The target is [ribosomal protein bS18]-alanine N-acetyltransferase from Suttonella indologenes.

Target sequence: MQVQALAVEAQVYSPQAADALAAIWEDGILLAFACWRSVLDEAELLAIAVAPICRGKGLGKRLLSQLIALWQAQALKIIFLEVREHNLIAQSVYKHCGFREIGRRHAYYPPLRNEIEREDAVLMQKEC

Starting minibinder: SKKIFLYILIDGYKIRFDEDDGKALIINENGEEWLLEFDDDPSEFMKKVLEIIEKEKKERKKQ

Computed backbone of the complex, before any changes:
């Protein structure tokens, strides 16, 4: 319930029942979540979001670091993700964690509120 | 004081990590629980948690 609400607020993919999910909670309050899906030795990070009251404190990077440890423990070889081209903060976090840009999808994302143009996706990849 | 937990839902298992106490609680879909305690680094702890889950999956398939 709180995960779905945070996904909507952050304008990211909402987790489905078949997805793997990680969440950080404090006293019944959701602080952050991520979800991914794996096939064979690869996984796609589908969403990661931090609650507004916790943004800017590195929690997203900490969660991602824990997930990388998990994915390495699962012997996954490659992790993929897609991110809005103008989300430079998220891209910087991914690059710091060893992701690199491998491509772009033109006009992939719908416009943000008060925007009229669709937004390109940056495709990024990390070898585990 | 307030506690922060990392929860992971994977393959029908719920895992609650209490990094402050060095514990993980693993819960399967039938509500059976396993508690793991250790003081090693977090990545090694994660590997041990996943090993328990994989072993439990194999034991369920034999039944």
């Amino acid at each position: 319930m709180q995960v779905q609400a945070l996904a909507v607020e952050a304008q990211v993919y909402s987790p489905q029942a078949a997805d793997a999910l990680a969440a950080i909670w404090e006293d019944g309050i959701l602080l952050a979540f991520a979800c991914w899906r794996s096939v064979l030795d690869e996984a796609e990070l589908l969403a990661i979001a931090v609650a507004p009251i916790c943004r800017g404190k590195g929690l997203g990077k900490r969660l991602l670091s824990q997930l990388i440890a998990l994915w390495q423990a699962q012997a996954l070889k490659i992790i993929f993700l897609e991110v809005r081209e103008h989300n430079l903060i998220a891209q910087s976090v991914y690059k710091h964690c060893g992701f690199r840009e491998i491509g772009r999808r033109h006009a992939y994302y719908p416009p943000l509120r008060n925007e009229i143009e669709r937004e390109d996706a940056v495709l990024m990849q990390k070898e585990c | 004081s307030k506690k922060i937990f990392l929860y992971i839902l994977i393959d029908g298992y719920k895992i609650r990590f209490d990094e402050d106490d060095g514990k993980a609680l693993i819960i399967n879909e039938n509500g059976e629980e396993w508690l793991l305690e250790f003081d090693d680094d977090p990545s090694e702890f994660m590997k041990k948690v996943l090993e328990i889950i994989e072993k439990e999956k194999k034991e369920r398939k034999k039944q």

Every structure and outcome here is a computed prediction, and nothing has been measured in the lab.

The first design applies Tyr7Gln/Ile10Arg to the starting minibinder, the initial reference, and is predicted to impair binding severely. In the reference, Tyr7 on the binder's first strand makes a backbone hydrogen bond with target Ala23 and rests against target Trp25, while Ile10 only grazes target Ala20, Trp36 and Gln74. The edited binder cannot be placed reliably on the target. Losing the aromatic ring or bringing a charge near a largely nonpolar patch could each be responsible.

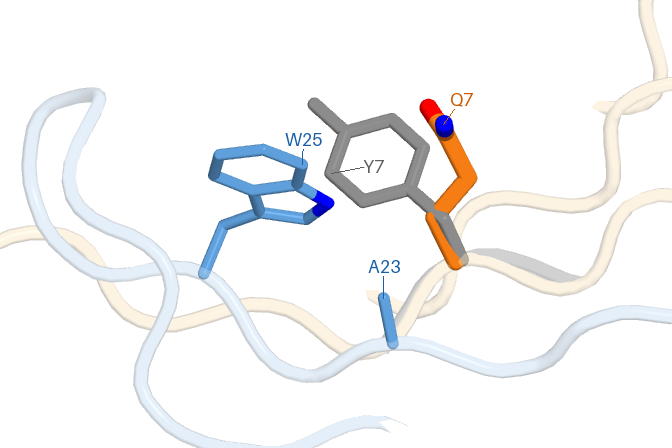
Tyr7Gln beside target Ala23 and Trp25, with the old side chain in gray, the new one in orange and target residues in blue. In every panel, a dashed line is a polar contact in that particular model; the text counts only contacts that most of the models share.

Ile4Leu/Leu50Asp is also predicted to impair binding greatly. Ile4, on the first strand, lies against target Glu26, and Leu50, on the binder's helix, covers target Leu70, Ala73 and Gln74. No dependable bound structure emerges after the edits. Burying a carboxylate against target Leu70 would probably be costly, although the two edits are not separated.

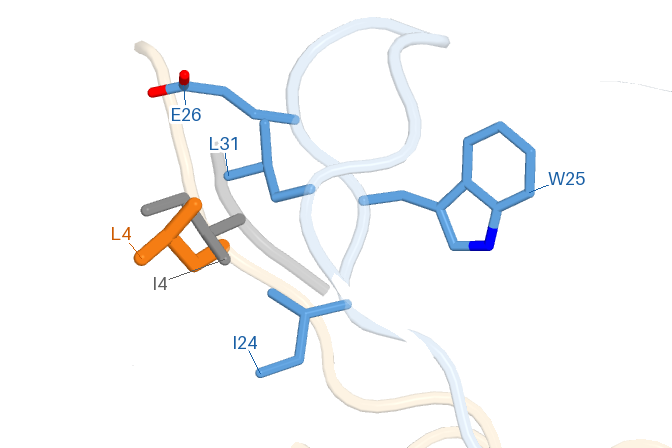
Ile4Leu with target Ile24, Trp25, Glu26 and Leu31.

With Leu6Phe/Leu9Ser, the prediction is impaired binding. Binder Leu6 touches target Gln66, and the larger Phe6 also reaches target Ile24 and Leu63. Farther along the strand, Ser9 keeps the backbone hydrogen bond to target Leu21 but gives up leucine's packing against it. That loss may outweigh the added contacts, or the ring may fit poorly at position 6.

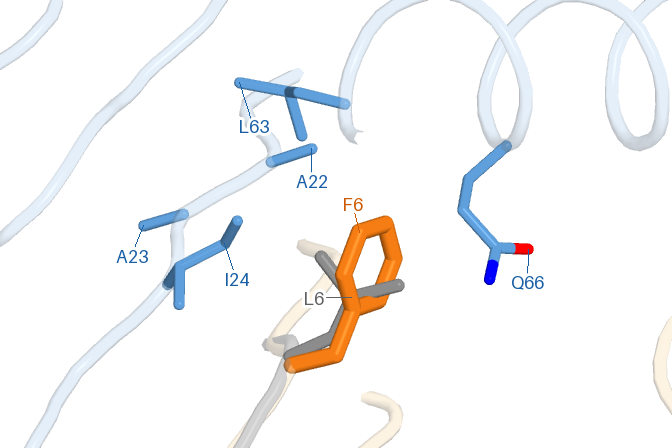
Leu6Phe among target residues including Ile24, Leu63 and Gln66.

Glu37Asp/Ser43Leu is predicted to improve binding and becomes the reference. On the binder's helix, Ser43 has no lasting contact with the target, whereas Leu43 reaches Gln72 and Ala73 on a target helix. Binder Met46 also picks up target Ala69, and binder Glu19 trades a hydrogen bond to target Gln66 for a salt bridge with target Arg62. Position 37, on the binder's fourth strand, makes no steady contact in either form, so broader nonpolar packing between the helices is the likelier explanation.

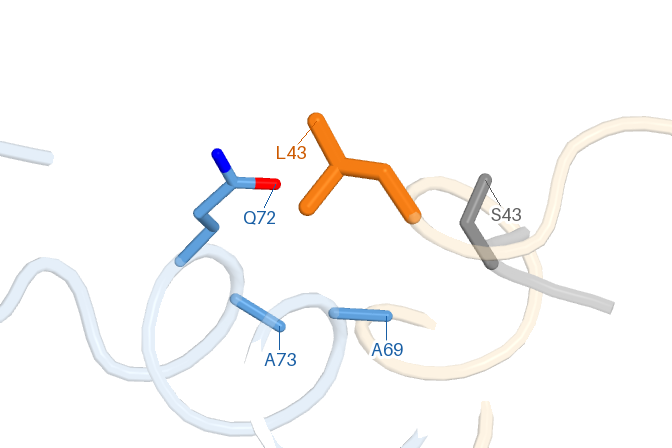
Ser43Leu facing target Ala69, Gln72 and Ala73.

Ile8Leu on its own is predicted to impair binding sharply. Ile8, in the binder's first strand, sits against target Leu70, while Leu8 meets target Ala22 instead. Binder Ile10 takes up contact with Leu70, and binder Leu9 loses its packing against target Leu21. Isoleucine and leucine have the same size, which suggests that shape matters here: branching close to the backbone suits a strand and may hold the neighboring side chains in place.

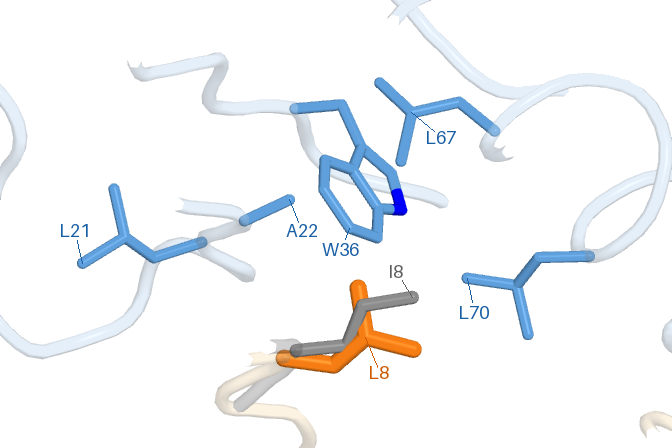
Ile8Leu surrounded by target Leu21, Ala22, Trp36, Leu67 and Leu70.

Tyr7Phe/Glu19Trp leaves predicted binding about the same, and the reference stands. Phe7 preserves both the backbone bond to target Ala23 and the contact with target Trp25, so the tyrosine hydroxyl appears dispensable. In a binder loop, Trp19 replaces the salt bridge to target Arg62 with packing against target Ile24 and Arg62 and a hydrogen bond to target Gln66. The exchange brings no evident net benefit.

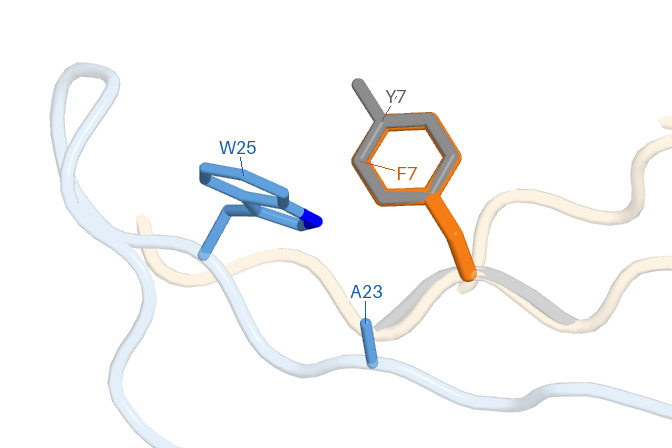
Tyr7Phe next to target Ala23 and Trp25.

Phe5Met makes no appreciable difference to predicted binding and is not kept. Either residue pairs with target Trp25 through a backbone hydrogen bond, an interaction between strands that does not require a ring at binder position 5.

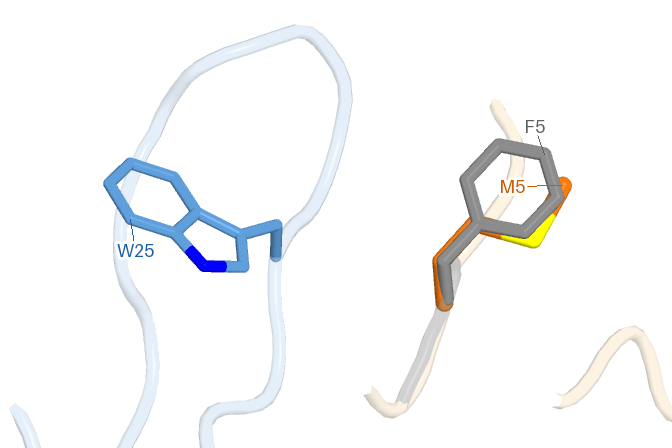
Phe5Met alongside target Trp25.

For Lys3Ile/Tyr7Leu, the prediction is badly impaired binding. In the reference, binder loop residue Lys3 bonds to the backbone of target Asp27, and Tyr7 engages target Ala23 and Trp25. The new design has no trustworthy placement from which to read contacts. Both designs that remove the ring at position 7 fare poorly while phenylalanine is tolerated, which suggests that target Trp25 favors a flat aromatic partner. Each removal comes with a second edit, however.

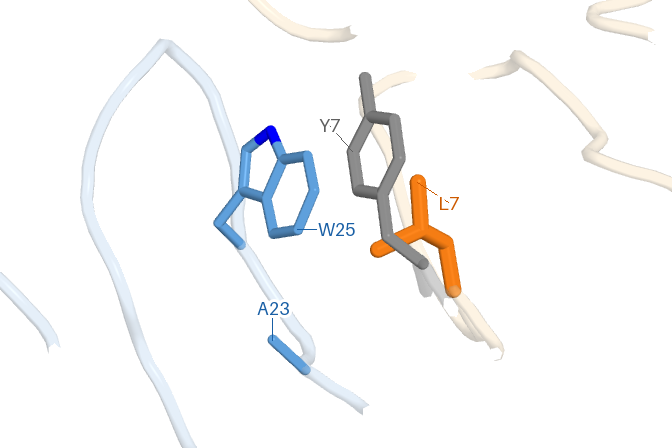
Tyr7Leu with target Ala23 and Trp25.

Leu50Met is predicted to improve binding, and it joins Glu37Asp/Ser43Leu in the reference. Met50 on the binder's helix meets the same target residues as leucine: Leu70, Ala73 and Gln74. The new contacts arise on the binder's first strand, where Ile8 gains target Ala22 and Trp36, and Ile10 gains target Ala20. The flexible, unbranched methionine may let helix and strand settle more closely onto the target together.

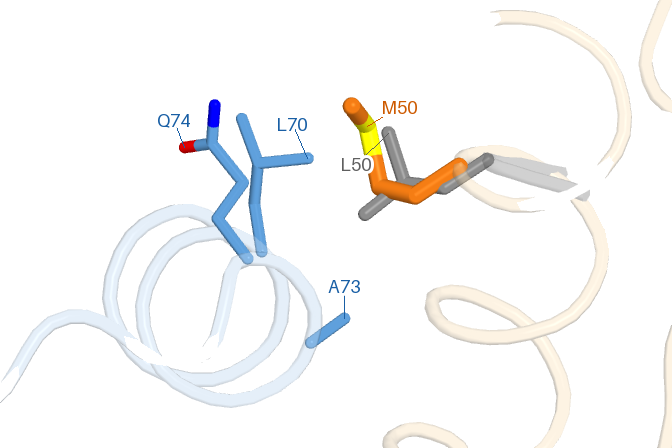
Leu50Met against target Leu70, Ala73 and Gln74.

After Phe5Tyr, predicted binding is essentially unchanged, so the reference keeps Phe5. The backbone bond to target Trp25 persists, and the added hydroxyl finds no partner on the target.

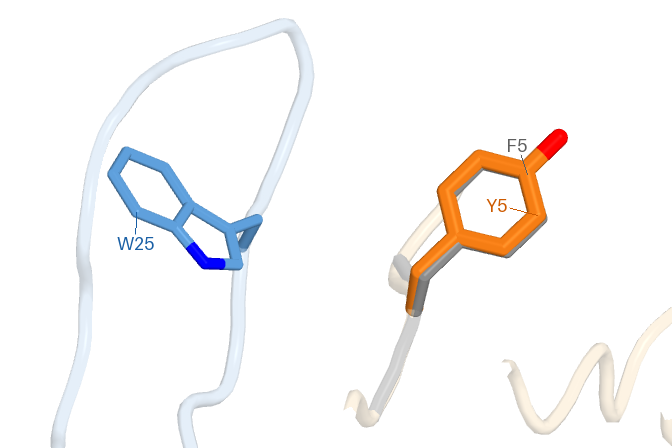
Phe5Tyr beside target Trp25.

Tyr7Phe/Leu43Ser is predicted to impair binding. Phe7 again retains the contacts with target Ala23 and Trp25. Restoring serine at binder position 43 removes the packing against target Gln72 and Ala73, leaving only a glancing touch on target Ala69, and binder Ile8 loses target Trp36. Since Tyr7Phe is tolerated in an earlier pairing, the result supports the inference that a nonpolar side chain at 43 helps join the two helices.

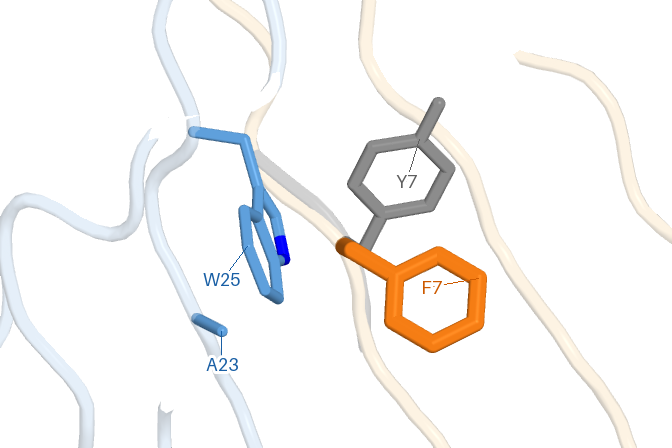
Tyr7Phe shown with target Ala23 and Trp25.

The design with Lys3Phe/Leu6Val is likewise predicted to impair binding. Phe3 keeps the backbone bond to target Asp27. The shorter Val6 no longer reaches target Gln66 and only brushes target Ala23 and Ile24, while binder Ile8 again loses target Trp36. Thinner packing along the strand could be the cause, as could removing a positive charge near the target's acidic Glu26 and Asp27.

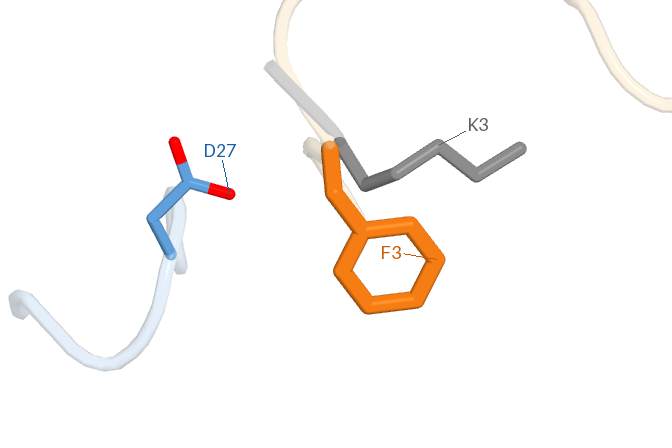
Lys3Phe near target Asp27.

Phe5Val/Glu19Asp has little effect on predicted binding and is set aside. Val5 maintains the backbone pairing with target Trp25. Binder Glu19 only skims target Gln66 in this reference, and the shorter Asp19 has no stable contact, so there seems little to lose. Binder Leu6 also comes away from Gln66, which cautions against blaming that one contact for the previous result.

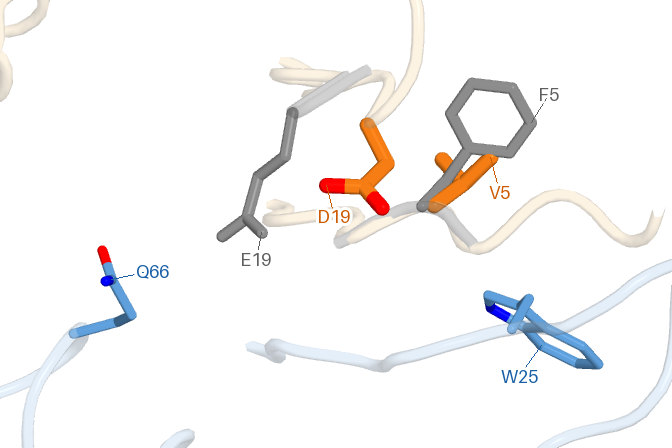
Phe5Val/Glu19Asp with target Trp25 and Gln66.

Leu9Tyr/Phe45Thr is predicted to improve binding greatly, and both edits enter the reference. Like leucine, Tyr9 bonds to the backbone of target Leu21 and packs against that residue. Position 45 on the binder's helix has no persistent target contact before or after. Elsewhere, binder Ile10 shifts from target Ala20 to Trp36, binder Met46 gains target Gln66, and binder Ile8 loses target Ala22. The broad ring may cover Leu21 better, or Thr45 may alter how the helix sits, but the contacts do not explain the size of the gain.

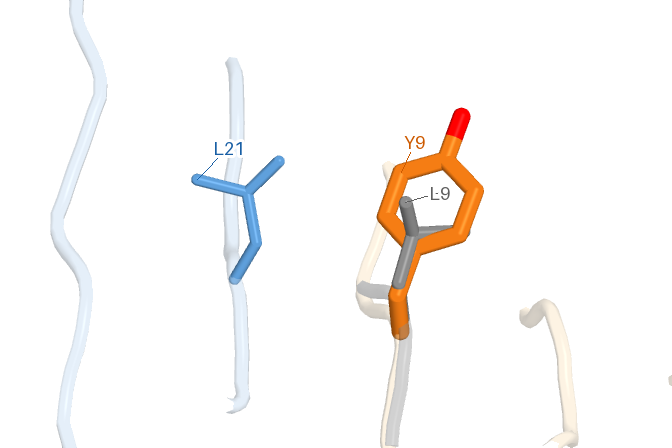
Leu9Tyr alongside target Leu21.

With Phe5Tyr/Pro42Asp, predicted binding holds level and the reference stays. Tyr5 keeps the backbone bond to target Trp25. On the binder's helix, Pro42 lightly touches target Gln66 and Ala69, whereas Asp42 forms a salt bridge with target Arg62. Binder Glu19 also engages Arg62 and Gln66, while binder Lys3 loses a backbone hydrogen bond to target Asp27. The new polar pairs may do little more than repay the cost of displacing water.

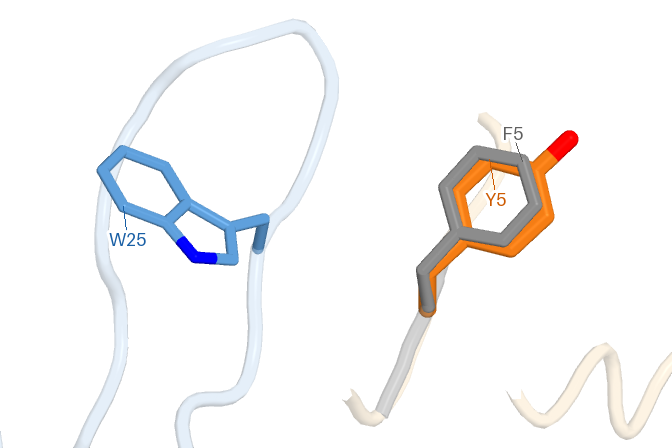
Phe5Tyr next to target Trp25.

Ile4Thr is predicted to neither improve nor impair binding and is not carried forward. Binder Ile4 leans on target Glu26, and Thr4 hydrogen-bonds to it instead. Threonine retains the branching that suits a strand, and the polar contact seems an even trade for the packing.

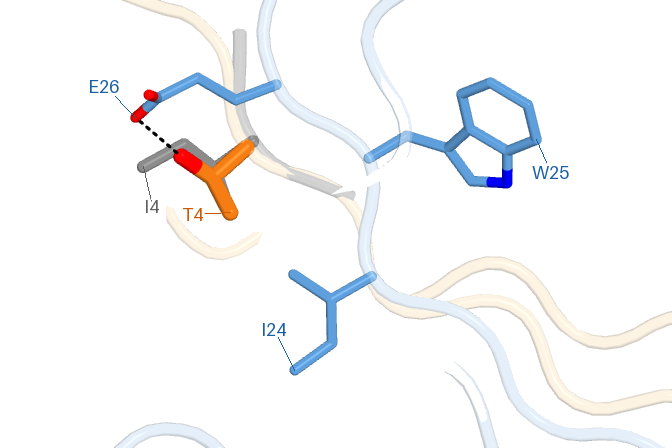
Ile4Thr beside target Ile24, Trp25 and Glu26.

Combined as Ile4Thr/Phe5Tyr, two earlier edits again leave predicted binding about where it is in the reference. Thr4 bonds to target Glu26 and Tyr5 pairs with the backbone of target Trp25, as each does alone. There is no sign that these neighbors reinforce each other, and neither is kept.

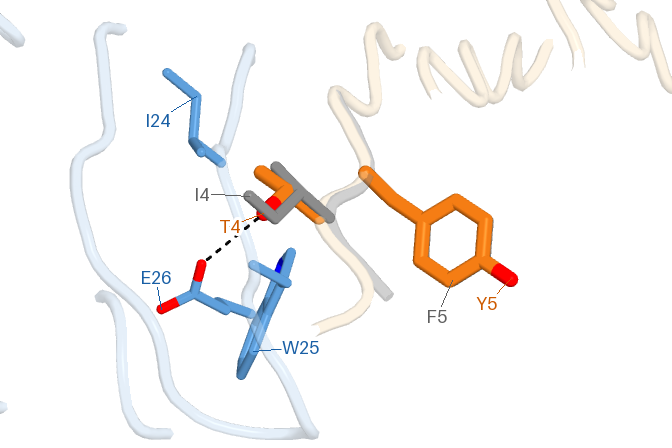
Ile4Thr/Phe5Tyr across from target Ile24, Trp25 and Glu26.

Ile4Thr/Glu51Lys is also neutral for predicted binding, leaving the reference in place. Thr4 once more swaps packing for a hydrogen bond with target Glu26, and binder Pro42 gains contact with target Gln66. Position 51 on the binder's helix holds no steady target contact with either charge, which may be why the reversal is tolerated.

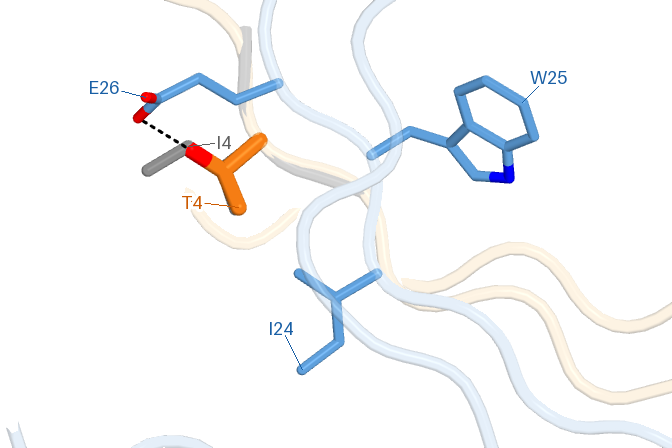
Ile4Thr with target Ile24, Trp25 and Glu26.

The best design overall carries Leu9Tyr/Glu37Asp/Ser43Leu/Phe45Thr/Leu50Met. It is predicted to bind far better than the starting minibinder, and its interface is modelled with confidence.

Final sequence: SKKIFLYIYIDGYKIRFDEDDGKALIINENGEEWLLDFDDDPLETMKKVMEIIEKEKKERKKQ

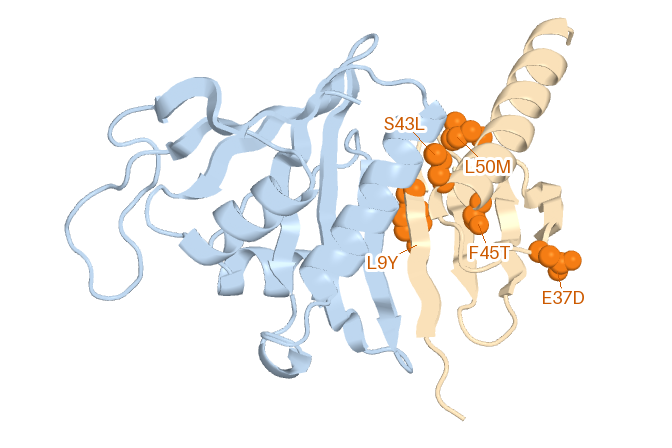
The whole final complex, with the target in pale blue, the binder in pale orange and side chains that differ from the start as orange spheres.

The predictions favor a binder that lays one strand along the target's strand and a helix against the target's helix. Binder positions 5, 7 and 9 make backbone hydrogen bonds with target Trp25, Ala23 and Leu21, and Lys3 extends the pairing to target Asp27. Along this strand, the favored side chains are an aromatic ring at 7 against target Trp25, isoleucine at 8 against target Leu70, and a large residue at 9 against target Leu21. Tyrosine does best at 9, though it appears only together with Thr45. Leu6 and Ile10 complete the packing against target Gln66 and Trp36.

On the binder's helix, the predictions favor nonpolar side chains facing the target's Ala69 to Gln74 stretch: leucine at 43 and methionine at 50, with the unedited Met46 and Lys47 also in contact. Binder positions 4, 5, 19, 42 and 51 tolerate the replacements tried, and extra polar contacts with target Glu26 or Arg62 bring no predicted gain.

The clearest thing to avoid is leucine at binder position 8. Designs with paired edits also argue, less directly, against a nonaromatic residue at 7, serine at 9 or 43, a change of size at 6, a hydrophobic replacement for Lys3, and a charge at 10 or 50.